Target, a secretion system C-terminal sorting domain-containing protein from Nonlabens: MKILILSFLLGVMGFSSNAIPLEQPTTVHFQLVQKPEKMTLLANPIKDGTLKLSFEHVRSESVNVVIINSLGKRVFESKRSLNNQTQVFDVSSLASGIYFLRVNTDQSNFVKKLIVQ

Starting binder, a nanobody (VHH): QVQLQESGGGLVQAGGSLKLSCTASGLTSDLDAMGWFRQIARKKREFVASISLSDGSTNYLDSVKGRFIISRDDAKNTLYLQMNSLKPEDTAVYYCAASEVWYFPEDPGWYAYWGQGTQVTVSS

Computed backbone of the complex, before any changes:
Amino acid sequence: MKILILSFLLGVMGFSSNAIPLEQPTTVHFQLVQKPEKMTLLANPIKDGTLKLSFEHVRSESVNVVIINSLGKRVFESKRSLNNQTQVFDVSSLASGIYFLRVNTDQSNFVKKLIVQ
Amino acid sequence: QVQLQESGGGLVQAGGSLKLSCTASGLTSDLDAMGWFRQIARKKREFVASISLSDGSTNYLDSVKGRFIISRDDAKNTLYLQMNSLKPEDTAVYYCAASEVWYFPEDPGWYAYWGQGTQVTVSS
Repeated sequence: MKILILSFLLGVMGFSSNAIPLEQPTTVHFQLVQKPEKMTLLANPIKDGTLKLSFEHVRSESVNVVIINSLGKRVFESKRSLNNQTQVFDVSSLASGIYFLRVNTDQSNFVKKLIVQ
Repeated sequence: QVQLQESGGGLVQAGGSLKLSCTASGLTSDLDAMGWFRQIARKKREFVASISLSDGSTNYLDSVKGRFIISRDDAKNTLYLQMNSLKPEDTAVYYCAASEVWYFPEDPGWYAYWGQGTQVTVSS
């Protein structure tokens, strides 16, 4: 990363037109590039009643997890603190079928079709 | 991994029209919904319109219904928003969004993929 800083010398009023101007430096600011937040659904279909999610580069302290059944009903909701990379949820109450999984952080939405067997 | 790129924004006089485009690339085969949201600075993103990629069902914000038309060209993986009878209140940054599910299409929380936005400015 290079930062080029050129100072301007303020002109003195009352001097001749031959004053030496200084050009304002061009400052190039390089912001840190954050890696995108990532969520991986570790098993799909779910066969043991356990939803396992892995998170990378997530900057939020917690996530919100919602599961919707095929009839559009919210059948699972949980807010989970992200103190480990892998989060495990007991979803053994869900009948076999197709569901929609939503996991929201402060920065990102993760949306997956979830299959329960 | 879906990338969305909007285009077609600009300055237009009230009563005029603009057509926004959004090209989707990457792993697009699992997408089931696309839509448009808009944002005025320091406000929450507002739903504008959405379309189901499976059956073509559409949903519109009430204030744009009849003036805006969402459509898509499957061959080009491109979503459109035809905006007619534009009002100064329609001035915003317009974002394209996509989801793997068609569920509650007015809620930005169900859209995993977002473009960078295109500015639409409607002068009186």

The site lies mostly on the target's strands, where hydrophobic Ile68, Phe100 and Val111 are joined by Arg102, Asn104, Asn109, Lys112 and Lys113. Neighboring loops contribute Gly72 and Arg74. Numbering is sequential along each chain rather than following an antibody scheme. All structures and binding effects here are computed and would need confirming by experiment.

The nanobody engages the site through CDR3, where every substitution below lies. Its Val101, Tyr103 and Trp110 cover the hydrophobic patch, while its Glu100 and Asp107 form salt bridges with target Lys112 and Arg102, respectively. Each mutant is compared with the parent sequence, meaning the best design so far.

With Tyr111→Lys and Ala112→Gly, the binder is predicted to bind much more loosely. Binder Tyr111 makes a backbone hydrogen bond to target Asn109, and binder Ala112 grazes target Asn109 and Val111. The mutant has no reliable pose, perhaps because losing the ring or adding a flexible glycine unsettles this backbone.

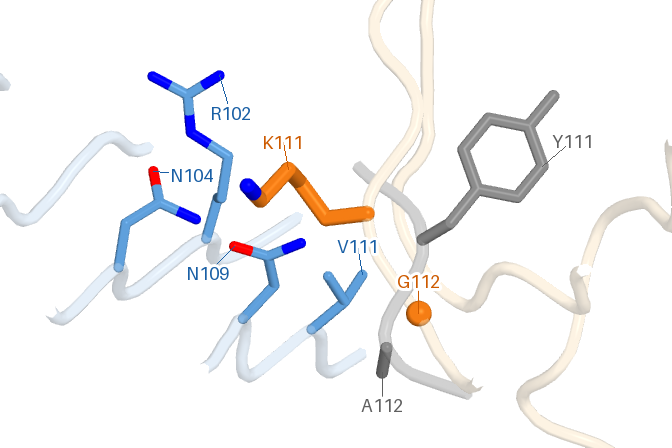
Tyr111→Lys and Ala112→Gly overlaid on the parent's pose near target Asn109 and Val111, with old side chains gray, new ones orange and target residues blue. Each close-up shows one of several predicted models, with close polar atoms joined by dashes; the text goes by what most predictions agree on, which may be fewer bonds.

The expected effect on affinity of Tyr103→Leu, Asp107→Leu and Gly109→Tyr is strongly detrimental. In the parent, binder Tyr103 lies against target Ile68, Gly72 and Phe100, and binder Gly109 hydrogen-bonds through its backbone to target Asn104. Leucine at 107 cannot keep the salt bridge, but with no dependable pose the cause stays open.

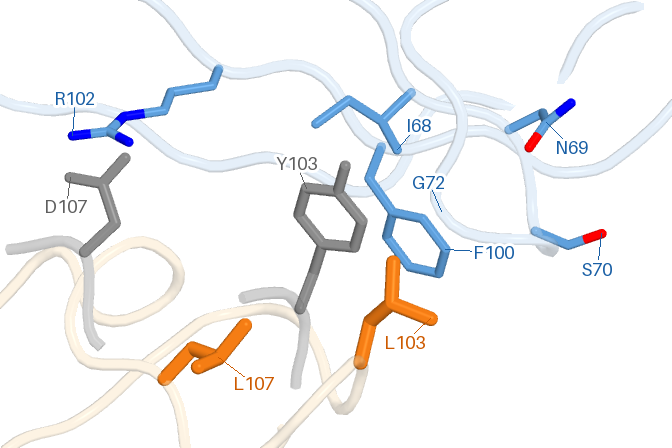
Tyr103→Leu and Asp107→Leu near target Ile68, Gly72, Phe100 and Arg102.

Predicted affinity for Ser99→Leu, Tyr103→Trp and Pro108→Leu is severely compromised. Binder Ser99 only brushes target Val111, while the backbone of binder Pro108 bonds to target Asn109. The mutant cannot be placed with confidence; added bulk or the loss of proline's rigidity could be responsible.

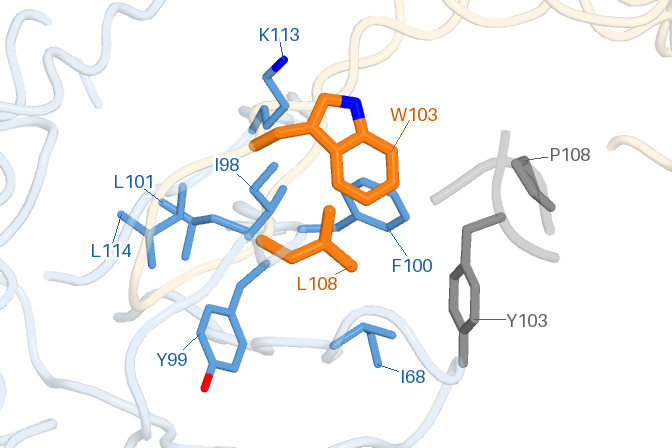
Tyr103→Trp and Pro108→Leu overlaid on the parent's pose near target Ile68 and Phe100.

With Gly109→Arg, the binder is modelled to bind about as well as the parent. The arginine keeps the backbone bond to target Asn104 and rests against target Arg102. However, it brings positive charge close to target Arg74 and Arg102, and binder Asp107 loses its salt bridge. These effects may cancel, and the substitution is not kept.

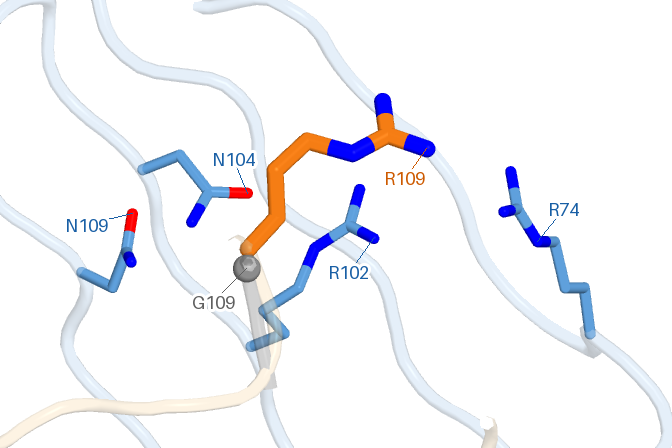
Gly109→Arg with target Arg74, Arg102, Asn104 and Asn109.

The computed effect of Tyr103→Trp, Tyr111→Ile and Ala112→Pro on affinity is very detrimental, and no credible pose emerges. Tryptophan lacks the hydroxyl with which binder Tyr103 can bond to the backbone of target Gly72. Proline could also distort the binder backbone beside target Asn109, though the three changes cannot be separated.

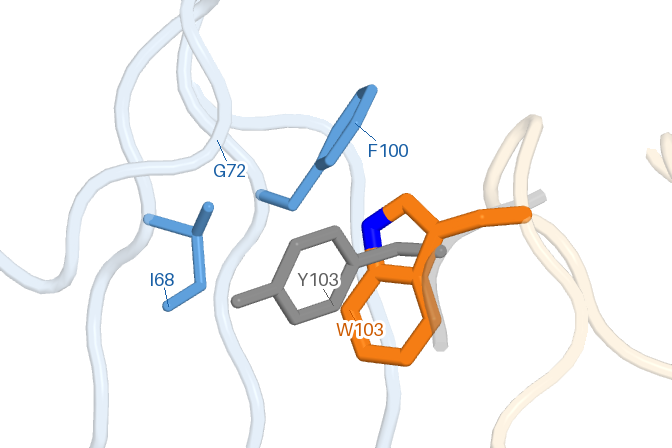
Tyr103→Trp overlaid on the parent's pose by target Ile68, Gly72 and Phe100.

For Ser99→Met and Trp110→Asp, expected affinity is badly compromised. Binder Trp110 spreads across target Ile68, Phe100, Arg102 and Val111, whereas binder Ser99 is peripheral. A small, charged side chain on that largely hydrophobic surface plausibly explains the lack of a settled pose, although methionine may contribute.

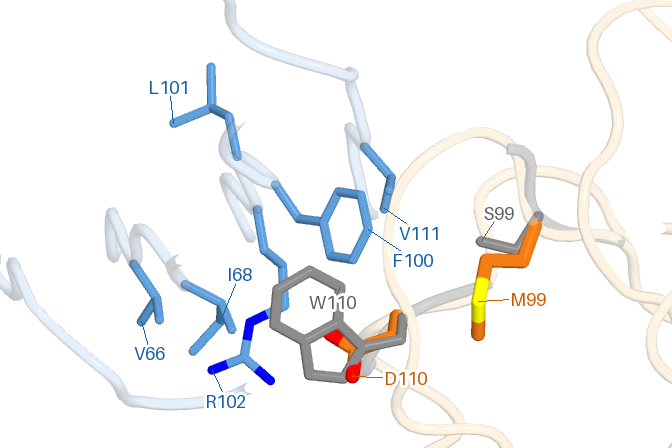
Trp110→Asp and Ser99→Met overlaid on the parent's pose near target Ile68, Phe100, Arg102 and Val111.

With Ser99→Thr, Val101→Ile and Gly109→Arg, the binder is predicted to bind more tightly. Binder Thr99 still only grazes target Val111, but the longer Ile101 reaches target Lys112 as well as Phe100 and Val111. Binder Arg109 again leans on target Arg102. The pose shifts, binder Tyr103 bonds to the backbone of target Ser70, and the salt bridges from binder Glu100 and Asp107 disappear. Since arginine alone was neutral, the gain probably needs at least one companion substitution. This mutant becomes the parent sequence.

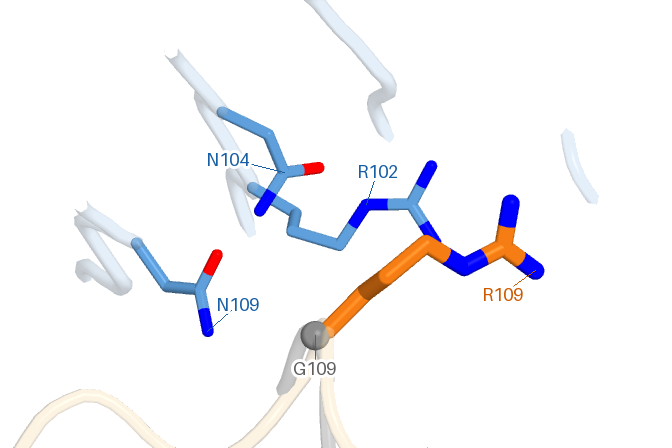
Gly109→Arg beside target Arg102, Asn104 and Asn109.

The predicted effect on affinity of Asp107→Ser is sharply detrimental, with no trustworthy pose. Binder Asp107 now hardly meets target Arg102, so direct contacts do not explain this. Its negative charge may offset the nearby arginines, or it may help shape the loop.

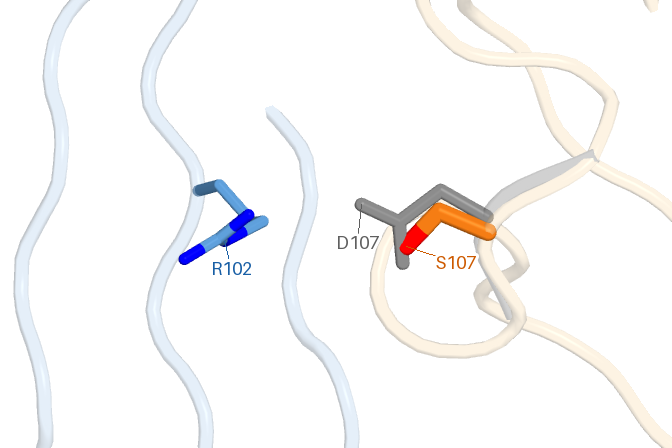
Asp107→Ser overlaid on the parent's pose near target Arg102.

Modelled affinity for Tyr103→Thr is heavily compromised. Binder Tyr103 covers target Ile68, Gly72 and Phe100 and bonds to the Ser70 backbone, while threonine just brushes Phe100. It is probably too short and polar to cover this patch.

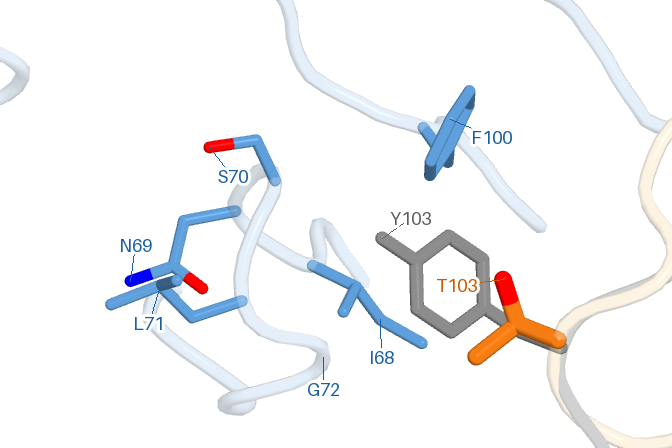
Tyr103→Thr near target Ile68, Ser70, Gly72 and Phe100.

With Tyr103→Phe, Asp107→Gln and Arg109→Ser, binding is expected to be far looser, and the pose is uncertain. The binder gives up a hydroxyl near target Ser70, and both an acid and a long side chain near target Arg102. The earlier single substitution makes position 107 a suspect, without clearing the others.

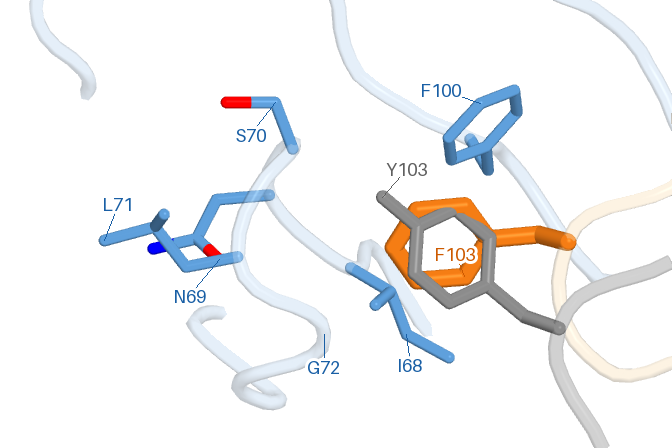
Tyr103→Phe near target Ile68, Ser70, Gly72 and Phe100.

Little effect on affinity is expected from Ile101→Leu and Pro108→Phe. In a shifted pose, binder Leu101 keeps target Phe100 but loses Val111 and Lys112, and binder Trp110 slips off Phe100. Binder Phe108 preserves the backbone bond to target Asn109, so that bond does not require proline. The contacts leave unclear why reduced packing costs so little, and the parent stays.

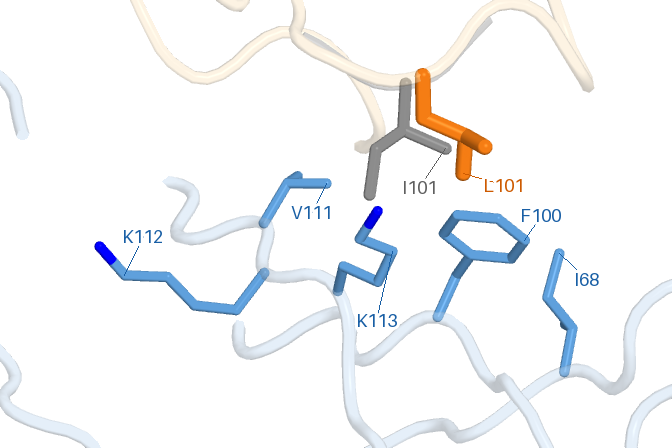
Ile101→Leu near target Phe100, Val111 and Lys112.

Predicted affinity for Tyr103→Arg and Arg109→Glu is compromised. As the pose shifts, binder Glu109 forms a salt bridge with target Arg102 and keeps the backbone bond to Asn104. Binder Arg103 retains target Ser70 and Phe100 but loses Ile68 and Gly72. Placing a charge on the hydrophobic patch may cost more than the salt bridge returns.

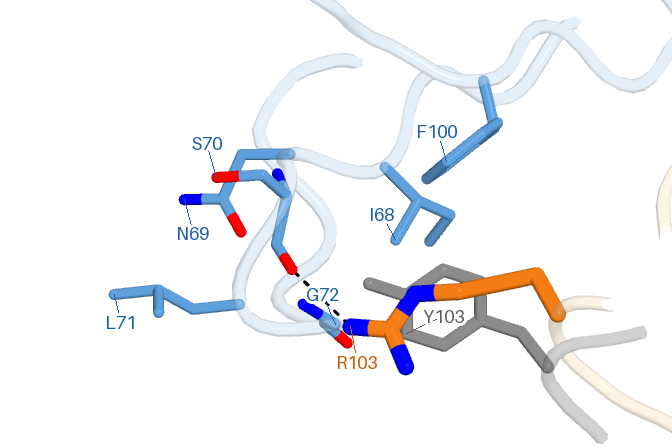
Tyr103→Arg near target Ile68, Ser70, Gly72 and Phe100.

With Ile101→Thr, the binder is computed to bind much more loosely and has no clear pose. Binder Ile101 sits against target Phe100, Val111 and Lys112. Threonine is shaped like the original valine, so its polar hydroxyl is the likely problem.

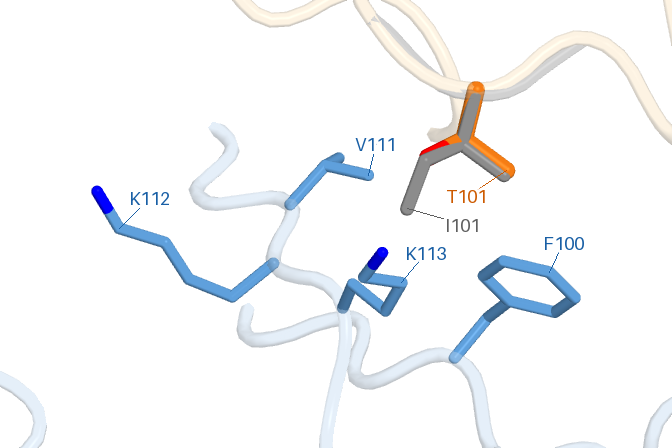
Ile101→Thr overlaid on the parent's pose by target Phe100, Val111 and Lys112.

The modelled effect on affinity of Ile101→Thr, Asp107→Trp and Trp110→Tyr is strongly detrimental, again without a reliable pose. The binder loses its acid near target Arg102 and has a smaller ring to cover target Ile68, Phe100 and Val111. Thr101 alone causes a large drop, so this says little about the other two substitutions.

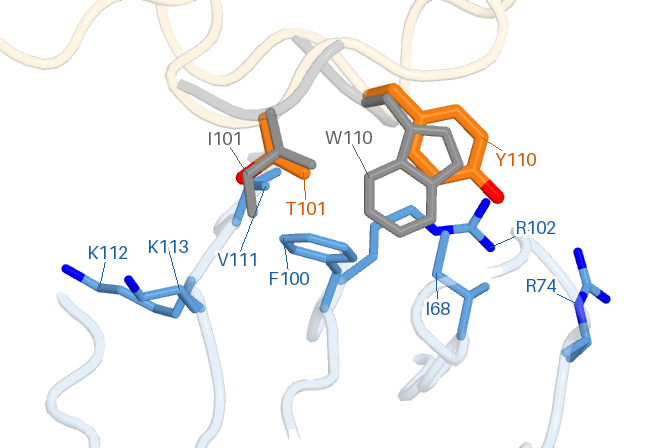
Trp110→Tyr and Ile101→Thr overlaid on the parent's pose near target Ile68, Phe100, Arg102 and Val111.

Expected affinity for Tyr103→Leu and Ala112→Ser is improved. Binder Leu103 keeps only target Phe100 from the tyrosine's contacts. Binder Ser112 trades alanine's packing against target Val111 for a hydrogen bond to the Asn109 backbone. The pose shifts, bringing binder Ile101 against target Lys113. The new bond may drive the gain, but neither substitution is tested alone. Both enter the parent sequence.

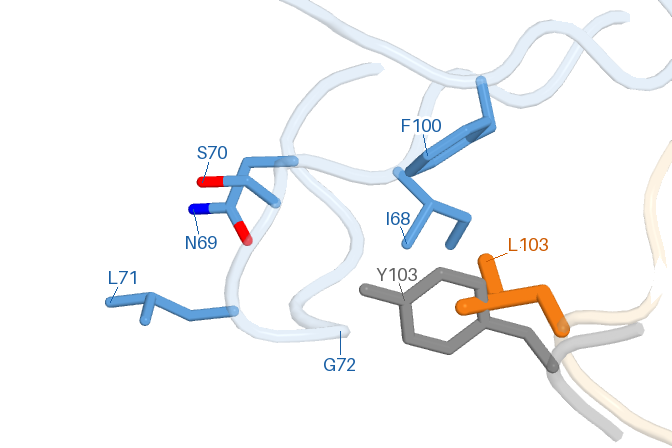
Tyr103→Leu near target Ile68, Ser70, Gly72 and Phe100.

With Trp102→Tyr, the binder is predicted to bind more tightly. Neither side chain makes lasting contact with the target, and binder Ile101 loses target Lys113. The contacts do not explain the gain, which may come from the loop's own conformation. The substitution is kept.

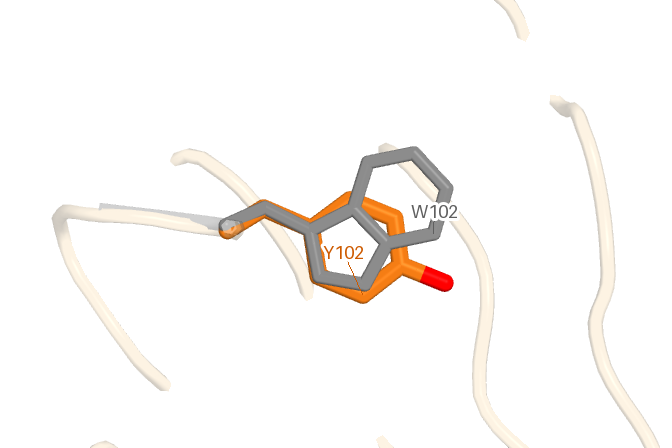
Trp102→Tyr, with no target residue close enough to be drawn.

The best design overall carries Ser99→Thr, Val101→Ile, Trp102→Tyr, Tyr103→Leu, Gly109→Arg and Ala112→Ser. It has a confidently modelled interface and is predicted to bind far better than the starting nanobody.

Final sequence: QVQLQESGGGLVQAGGSLKLSCTASGLTSDLDAMGWFRQIARKKREFVASISLSDGSTNYLDSVKGRFIISRDDAKNTLYLQMNSLKPEDTAVYYCAATEIYLFPEDPRWYSYWGQGTQVTVSS

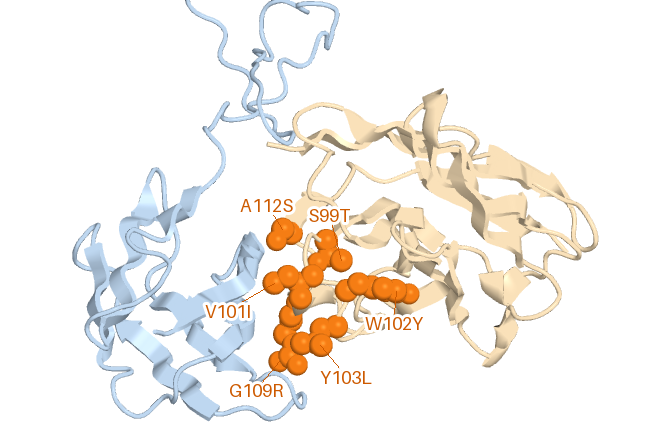
The final complex, with the target pale blue, the binder pale orange and side chains that differ from the start as orange spheres.

For this target, the predictions favor hydrophobic cover over its Ile68, Phe100 and Val111. Binder position 101 suits an aliphatic residue such as isoleucine, and 103 accepts tyrosine or, alongside Ser112, leucine. Binder Trp110 spans the patch and is worth keeping, although it is never replaced alone.

The favored design also hydrogen-bonds to target Asn104 and Asn109 through the backbone of binder positions 108, 109 and 111, and links binder Ser112 to the Asn109 backbone. Binder position 109 tolerates arginine despite the positive charge nearby, and tyrosine is preferred to tryptophan at 102. The predictions argue against threonine at binder 101 or 103, against replacing binder Asp107 and, less certainly, against putting charges on the hydrophobic patch.